# Substitutions in a nanobody against the thioesterase YigI

A glutamate on a loop of YigI, a bacterial medium/long-chain acyl-CoA thioesterase, meets the starting nanobody through charge, packing and backbone hydrogen bonding. Beside it lie strands that form the rest of the site. All structures and effects described here come from computational prediction, not measurement.

Target sequence: MRQQEPGHKSQTDIDTRLEIVREVHGRLPFNQFLGLKVEHLRTDSAAYSFSMKDVLLGNSTRRMLHGGVISAVLDAIGGIAATASAMERLHDADREEIVRRIARMGTIDMRVDYLRPGSGERFLATATMLRTGSKVAVARMELKNEEGLLIAVGMGAFLIG

Starting nanobody: QVQLQESGGGLVQAGGSLRLSCTVSGRISSSDSLGWFRQAAGKGREFVAAMRWSDGKAYHTDSVKGRFTISKDSAKNTMYLQMNSLKPEDTAVYYCAHLSFFALATGEYYIDNWGQGTQVTVSS

Predicted complex (target, then binder):
């Protein structure tokens, strides 16, 4: 076990801070229910993948994702991307402070455009940060299936400060 | 996490053929994909071909299209790469990979894990 130096607050580098974000979001029961797997996590972008499951269907006859699932996935990818973007400025924070800050983050608002039916067996949600301010981050989000079909796009504002 | 074991590499004359095998142990989902990558000496790993496990639909990179064919035997949990009309520039270590995401139309992919690799050497 690595021992910290006496009298100094432990600081984290960016890769460590992003790993904390991955851990905290990976433990969320709703993200586990959705089956979200982080494919990448950067300060300016993120991606989740997940598989079709019967419990995610909104149209079981046509085997299409529920519209609420689409919205939830876009919210999740926007949220983790916004959280990750906030880590760039927290170079003086230790793990405990980072976890406390993540707990106070959340969605302010989000718009979703449903472009095509949520068909397919494997999905990729991506987010790109448009702006990270001191208190609010803005992201653009997309959902695609394994055929490359663009199912939905979204724009979200997230509390980060 | 699935485990992957390649076999079938070796030395072959230009114009010749080889078939690589990738045996998968562990659970593979119908929504998963498997792929072949290769790494020539001094170069990065490059995509060769990938296949959606459920229906066997495949995508091949342009440099091997028409010469290499990816296929599977679901009963044996095995993927193959049939390599015909081999050229010296095909010399590389070939890796099997489990793809956590693969979009056939765009070729976009994410790698979950790799096999150990098998050497293919094509002599002129």
């Amino acid at each position: 076990m690595r021992q910290q130096e006496p009298g100094h607050k432990s600081q984290t580098d960016i890769d460590t801070r992003l790993e904390i974000v991955r851990e905290v979001h990976g433990r969320l029961p709703f993200n586990q229910f959705l089956g979200l797997k982080v494919e990448h996590l950067r300060t300016d972008s993120a991606a989740y993948s997940f598989s079709m499951k019967d419990v995610l269907l909104g149209n079981s006859t046509r085997r299409m994702l529920h519209g609420g699932v689409i919205s939830a996935v876009l919210d999740a990818i926007g949220g983790i991307a916004a959280t990750a973007s906030a880590m760039e400025r927290l170079h003086d924070a230790d793990r405990e402070e980072i976890v406390r800050r993540i707990a106070r983050m959340g969605t302010i608002d989000m718009r979703v455009d449903y472009l095509r039916p949520g068909s397919g067996e494997r999905f990729l949600a991506t987010a790109t940060m448009l702006r990270t301010g001191s208190k609010v981050a803005v992201a653009r989000m997309e959902l695609k299936n394994e055929e490359g079909l663009l199912i939905a796009v979204g724009m979200g504002a997230f509390l980060i400060g | 996490q699935v485990q992957l074991q390649e076999s079938g590499g070796g030395l072959v004359q230009a114009g010749g053929s080889l078939r690589l095998s990738c045996t998968v142990s562990g659970r593979i989902s119908s929504s998963d994909s498997l792929g072949w990558f290769r790494q020539a000496a001094g170069k990065g790993r490059e995509f060769v071909a990938a296949m959606r496990w459920s229906d066997g639909k495949a995508y091949h990179t342009d440099s091997v299209k028409g010469r290499f064919t990816i296929s599977k035997d679901s009963a044996k949990n095995t993927m193959y790469l049939q390599m015909n009309s081999l050229k010296p520039e095909d010399t590389a270590v070939y890796y099997c990979a489990h793809l956590s995401f693969f979009a056939l139309a765009t070729g976009e992919y994410y790698i979950d894990n790799w096999g150990q690799g098998t050497q293919v050497t094509v002599s002129s």

Numbering runs sequentially along each chain, without an antibody scheme. That glutamate, target Glu146, touches binder Arg52, Phe101, Ala103 and Leu104. Of the nanobody's binding loops, CDR3 supplies most of the interface, assisted by CDR1 and CDR2. Each mutant is built on the running best, initially this starting design.

## Arginine 52 to tyrosine

This CDR2 substitution would impair recognition of the target. True?

Result: True, predicted recognition is impaired. Binder Arg52 forms salt bridges with target Glu146 and Glu147, whereas the mutant cannot be placed reliably. Neutral tyrosine probably suits this acidic loop less well.

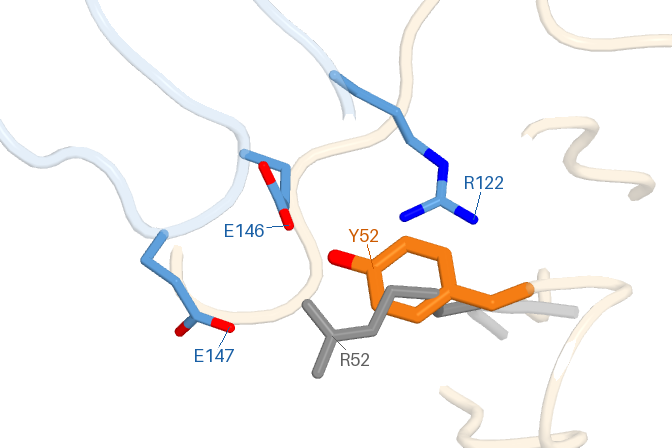
Arginine 52 (gray) to tyrosine (orange), with target Arg122, Glu146 and Glu147 in blue. These views use one predicted model apiece and draw its polar contacts as dashes; a bond that most other predictions lack is treated as absent in the text.

## Arginine 52 to threonine, serine 100 to lysine, tyrosine 110 to alanine

Is their combined effect on affinity positive, negative, or null?

Result: Strongly negative, by prediction. No dependable binding mode emerges. Besides Arg52's charge, the binder gives up the Ser100 and Tyr110 side chains, which hydrogen-bond to target Glu39 and His40, respectively. Any of these losses could contribute.

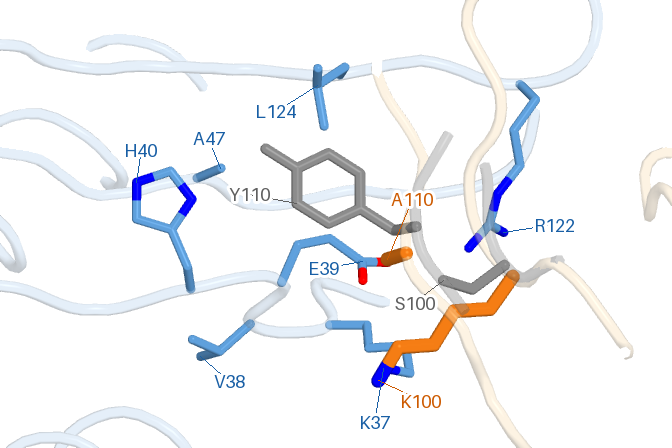
Serine 100 to lysine and tyrosine 110 to alanine, overlaid on the earlier pose near target Lys37, Glu39 and His40.

## Arginine 52 to glutamate, phenylalanine 101 to tyrosine, leucine 104 to arginine

If these were the only differences from the running best, would binding remain the same?

Result: No, it is predicted to decrease sharply. Binder Phe101 normally rests against target Arg122, Phe123, Leu124, Asn145 and Glu146; the mutant's placement is uncertain. The target's acidic loop may repel binder Glu52, though that substitution is not isolated.

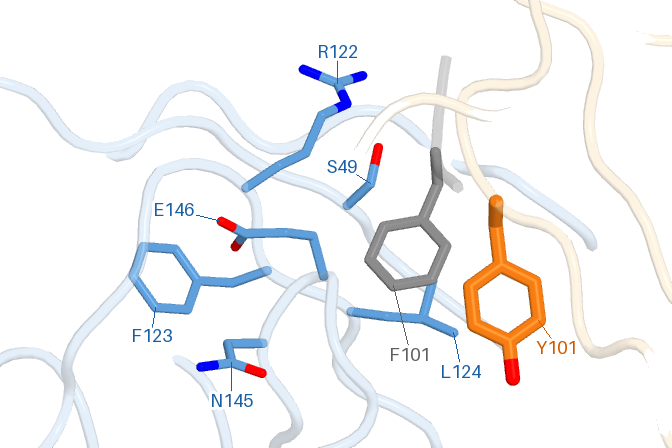
Phenylalanine 101 to tyrosine, beside target Arg122, Phe123 and Leu124.

## Aspartate 32 to tyrosine

True or false: this CDR1 substitution strengthens binding to the target?

Result: True, modelled binding improves, and the mutant becomes the running best. Binder Asp32 has no consistent partner, but Tyr32 lies against target Arg122. Aromatic rings pair well with arginine's flat, charged end, which may explain the gain.

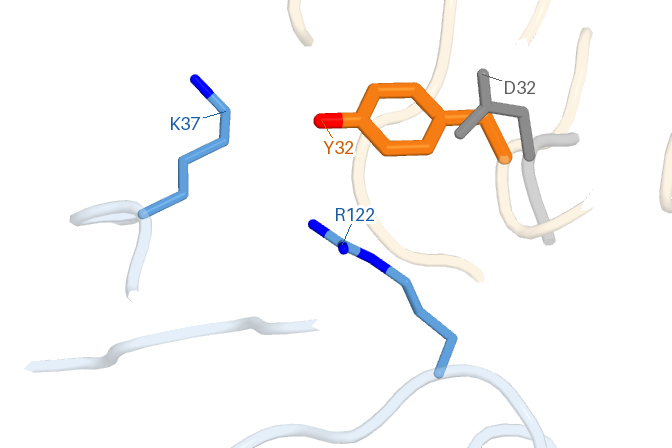
Aspartate 32 to tyrosine, with target Lys37 and Arg122.

## Tyrosine 32 to phenylalanine, phenylalanine 101 to glutamate

These substitutions would impair recognition. True?

Result: True, computed recognition suffers badly. The mutant has no trustworthy placement. Binder position 32 keeps its ring, while 101 puts a negative charge where a ring packed against target Leu124 and Glu146. That mismatch is a plausible cause, but the lost hydroxyl could also matter.

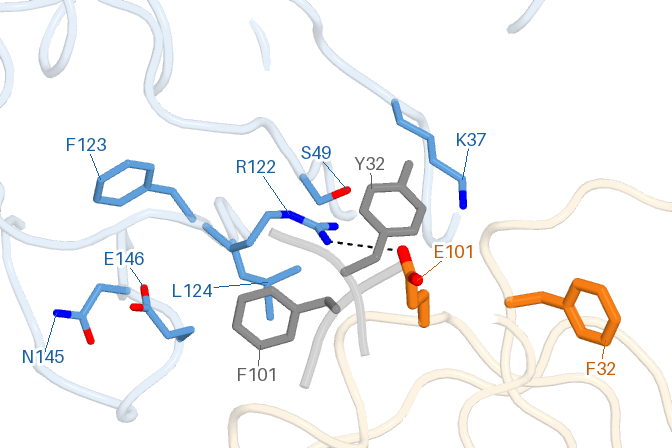
Tyrosine 32 to phenylalanine and phenylalanine 101 to glutamate, near target Arg122, Leu124 and Glu146.

## Alanine 103 to isoleucine

Is the effect of this CDR3 substitution on affinity positive, negative, or null?

Result: Negative, in the prediction. Binder Ala103 touches target Glu146, and isoleucine also reaches Glu147 and Gly148. Although binder Tyr110 gains packing against target His40, binder Ser31, Arg52 and Phe101 lose their respective links to target Ser51, Glu146 and Asn145. The added bulk may shift the nanobody.

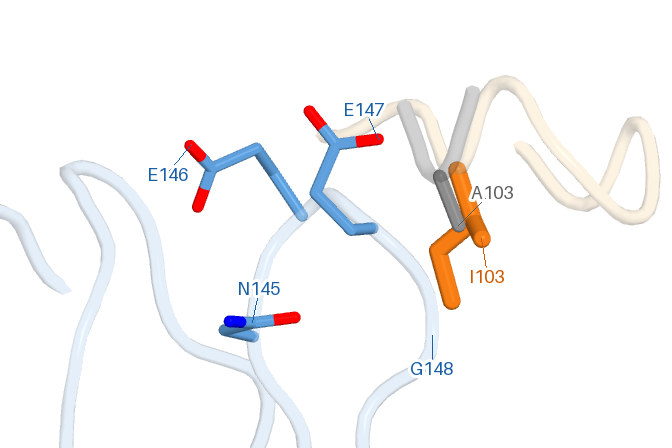
Alanine 103 to isoleucine, beside target Asn145 through Gly148.

## Serine 31 to glycine, alanine 105 to arginine, aspartate 112 to asparagine

With only these differences from the running best, would binding remain the same?

Result: No, it is expected to increase, and all three are carried forward. Binder Ala105 only grazes target Glu147, whereas Arg105 bonds to it backbone to backbone. Binder Gly31 gives up a hydrogen bond to target Ser51 and packing against Arg122, and binder Asn112 loses the salt bridge to target Lys37. No substitution can be credited alone.

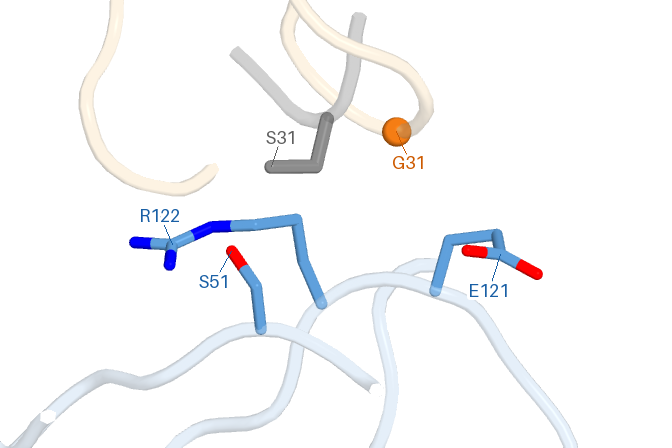
Serine 31 to glycine, near target Ser51, Glu121 and Arg122.

## Tyrosine 32 to serine, leucine 104 to arginine

True or false: this pair strengthens binding?

Result: False; predicted binding gets weaker. Binder Tyr32 by now both stacks against and hydrogen-bonds to target Arg122, which serine hardly reaches. Binder Arg104 loses leucine's backbone bond to target Glu146. A new backbone hydrogen bond from binder Ser30 to target Ser51 apparently cannot compensate.

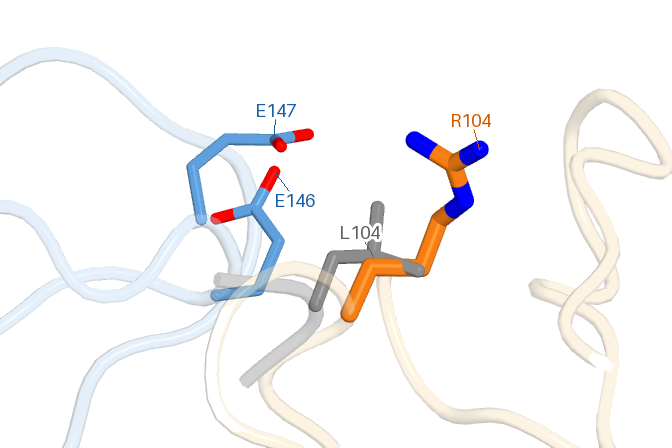
Leucine 104 to arginine, with target Glu146 and Glu147.

## Serine 100 to alanine, phenylalanine 101 to methionine, arginine 105 to glutamine

These CDR3 substitutions would impair recognition. True?

Result: True, modelled recognition is severely impaired. The binder loses the hydroxyl that bonds to target Glu39, the ring against Leu124 and a positive charge near Glu147. With no reliable structure for the mutant, the new contacts are unknown.

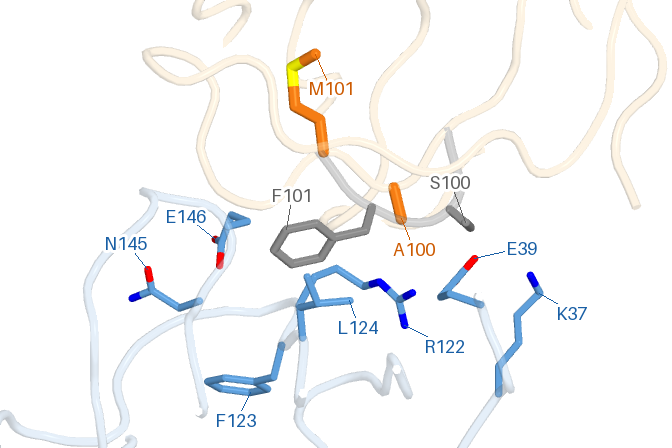
Serine 100 to alanine and phenylalanine 101 to methionine, overlaid on the earlier pose near target Glu39, Arg122 and Leu124.

## Alanine 103 to isoleucine, revisited

On the present running best, is the effect on affinity positive, negative, or null?

Result: About null, as computed, so the running best stands. Binder Ile103 presses against target Glu146 and Gly148, which alanine only brushes. Meanwhile Glu146 loses its salt bridge to binder Arg52 and its backbone bond to binder Leu104. Gains and losses may cancel.

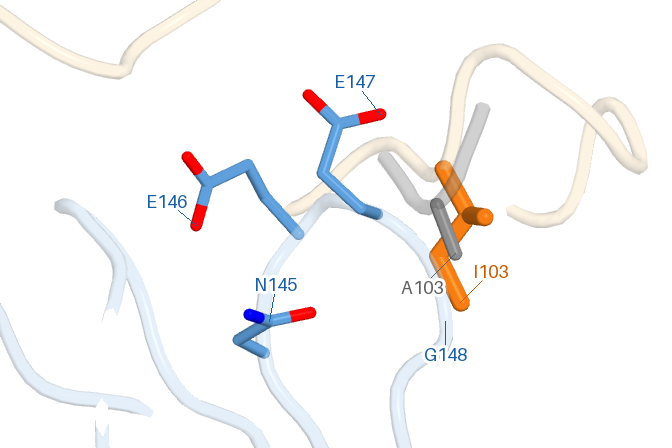
Alanine 103 to isoleucine, near target Glu146 and Gly148.

## Tyrosine 32 to aspartate, leucine 104 to proline, arginine 105 to serine

If nothing else differed, would binding remain the same?

Result: No, predicted binding falls steeply. Binder Asp32 lets go of target Arg122, and Pro104, lacking an amide hydrogen, loses the backbone bond to target Glu146. Target Glu147 takes a hydrogen bond from binder Ser105 and a new salt bridge from binder Lys57, seemingly too little in return.

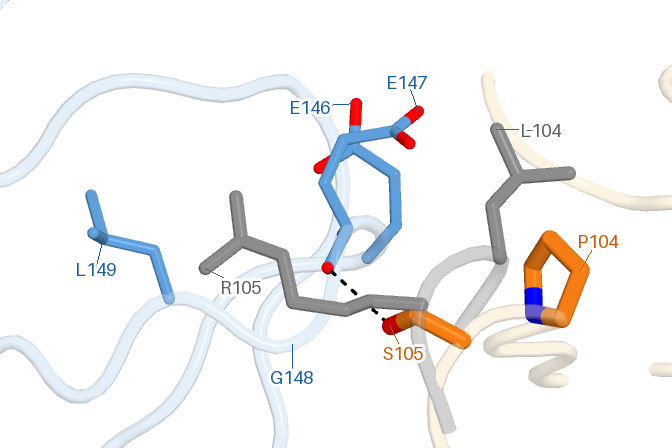
Leucine 104 to proline and arginine 105 to serine, beside target Glu146 through Leu149.

## Phenylalanine 101 to methionine

True or false: this substitution alone strengthens binding?

Result: False; computed binding gets much weaker. Binder Phe101 spans from the target strand at Leu124 to the loop at Glu146, and the mutant finds no convincing position. In these surroundings, flexible methionine may not replace the ring's broad surface.

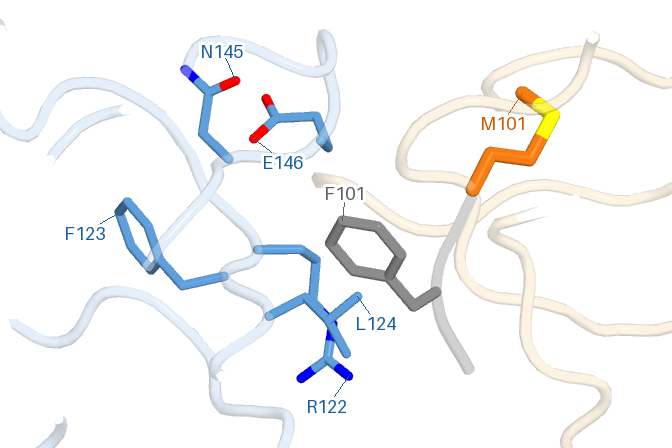
Phenylalanine 101 to methionine, with target Phe123, Leu124 and Glu146.

## Phenylalanine 102 to leucine

This CDR3 substitution would impair recognition. True?

Result: True, recognition is predicted to suffer. Either side chain merely skims target Glu146, so direct contacts do not explain it. Binder Tyr32 loses its hydrogen bond to target Arg122, suggesting an indirect effect on loop shape.

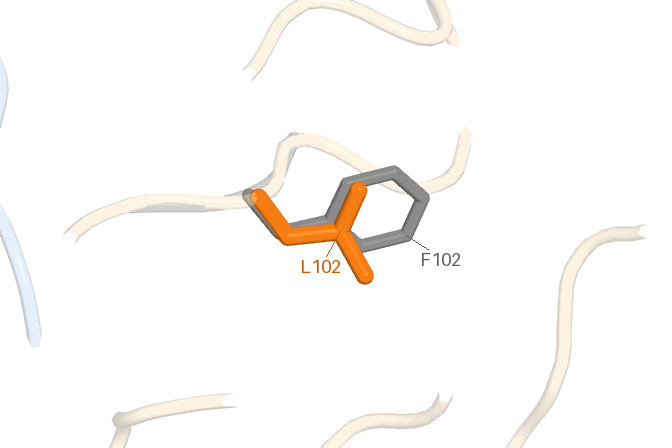
Phenylalanine 102 to leucine, with no target residue near enough to draw.

## Phenylalanine 101 to methionine, alanine 103 to isoleucine

Is their joint effect on affinity positive, negative, or null?

Result: Positive, by prediction, and both enter the running best. Binder Met101 keeps most of phenylalanine's partners, exchanging target Asn145 for Ser49. Binder Ile103 now settles against target Leu124 instead of the acidic loop. Neither substitution helps alone on the same background, so they appear to cooperate, perhaps because slimmer methionine makes room for isoleucine.

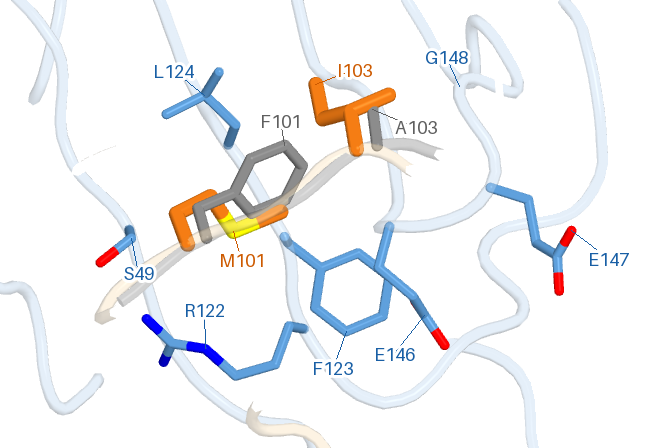
Phenylalanine 101 to methionine and alanine 103 to isoleucine, with target Ser49, Leu124 and Glu146.

## Tyrosine 32 to aspartate, methionine 101 to phenylalanine, isoleucine 103 to phenylalanine

Would binding remain the same with only these differences?

Result: No, it is expected to decrease greatly. The mutant's placement is unresolved. The binder loses its ring against target Arg122, and phenylalanines at 101 and 103 might crowd each other at target Leu124. These possibilities cannot be separated.

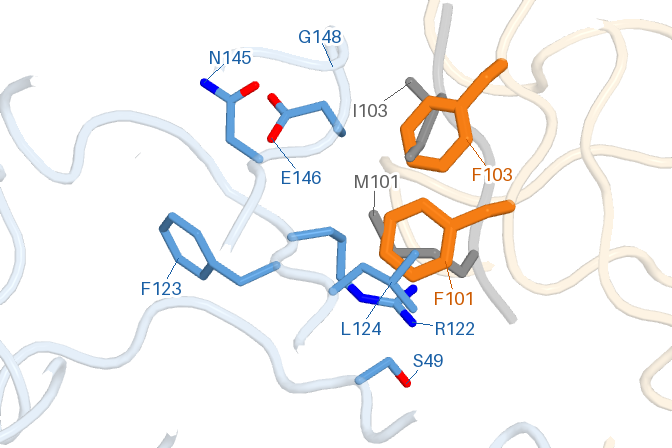
Methionine 101 and isoleucine 103 to phenylalanine, near target Arg122, Leu124 and Glu146.

## Arginine 52 to phenylalanine, serine 100 to asparagine

True or false: these substitutions strengthen binding?

Result: False; modelled binding is far weaker. Binder Asn100 keeps serine's contacts and adds a hydrogen bond to target Ser49. Binder Phe52 leans on target Glu146 but cannot form arginine's salt bridges. Lost charge would fit the other mutants at 52, although asparagine may carry its own cost.

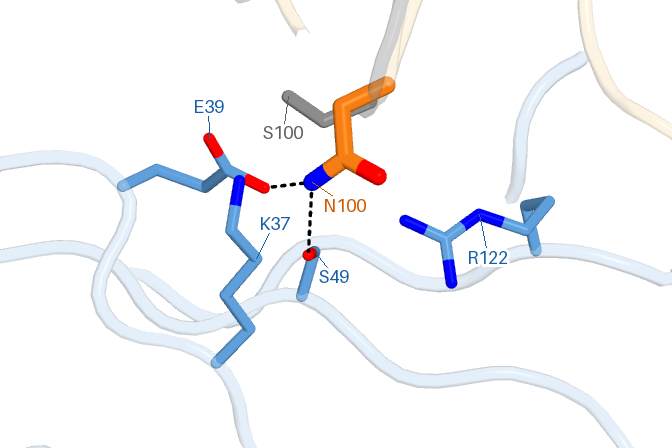
Serine 100 to asparagine, among target Lys37, Glu39, Ser49 and Arg122.

## Leucine 104 to phenylalanine

This CDR3 substitution would impair recognition. True?

Result: Not true; predicted recognition improves, making this mutant the running best. Both residues form the same backbone hydrogen bond with target Glu146, so the contacts leave the gain unexplained.

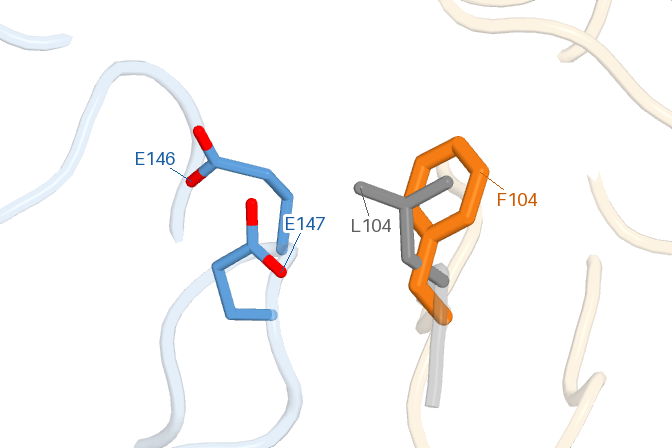
Leucine 104 to phenylalanine, beside target Glu146 and Glu147.

## Arginine 105 to tyrosine, tyrosine 110 to isoleucine

Is the effect of this pair on affinity positive, negative, or null?

Result: Strongly negative, as computed. Binder Tyr105 loses arginine's hydrogen bonds to the backbone of target Glu147 and Gly148. Binder Ile110 still touches target Glu39 but releases His40 and Leu124. Binder Met101 and Ile103 also lose packing, and new hydrogen bonds from binder Ser100 and Asn112 to target Lys37 appear insufficient.

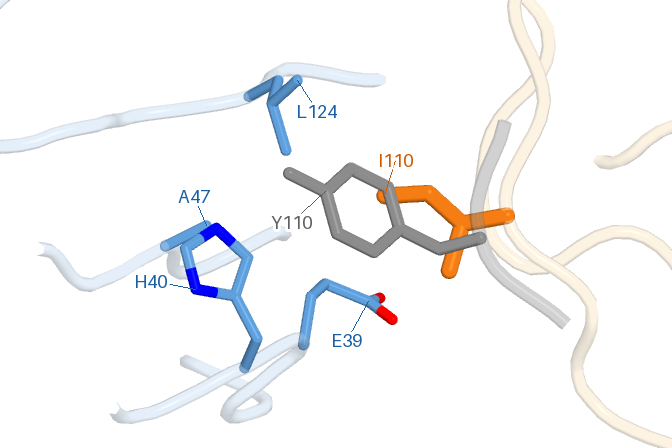
Tyrosine 110 to isoleucine, with target Glu39, His40, Ala47 and Leu124.

## The overall best design

The mutant that adds leucine 104 to phenylalanine is the overall best, with a confidently modelled interface and far better predicted binding than the start. It carries Gly31, Tyr32, Met101, Ile103, Phe104, Arg105 and Asn112.

Final sequence: QVQLQESGGGLVQAGGSLRLSCTVSGRISSGYSLGWFRQAAGKGREFVAAMRWSDGKAYHTDSVKGRFTISKDSAKNTMYLQMNSLKPEDTAVYYCAHLSMFIFRTGEYYINNWGQGTQVTVSS

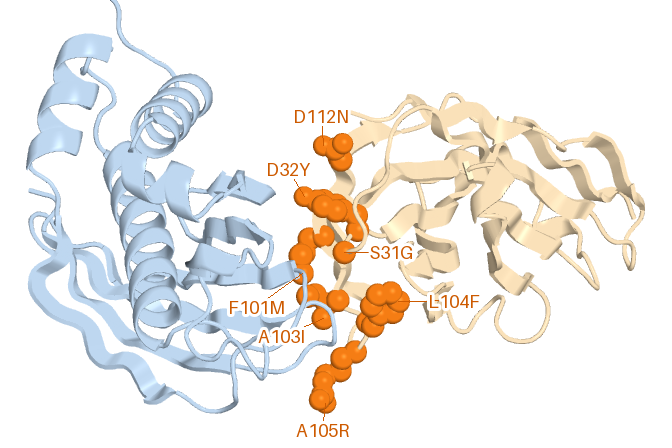
The final complex, with the target pale blue, the binder pale orange and substituted side chains as orange spheres.

## What does YigI want from a binder?

At the target's acidic loop, the predictions favor positive charge and backbone pairing. Binder Arg52 bridges target Glu146 and Glu147, supported by binder Lys57, while binder Phe104 and Arg105 bond to the loop's backbone.

Across the rest of the site, they favor tyrosine at binder position 32 against target Arg122, and hydrophobic Met101 and Ile103 together against target Leu124. They also favor keeping the binder's small, polar Ser100 and aromatic Tyr110 near target Glu39 and His40, though neither is varied alone, and Phe102 despite its scant contact.

The predictions discourage removing the charge at binder position 52, introducing Met101 without Ile103, and combinations that break the backbone bonds at 104 or 105. Extra contacts do not guarantee better predicted binding, and neighboring substitutions are best judged together.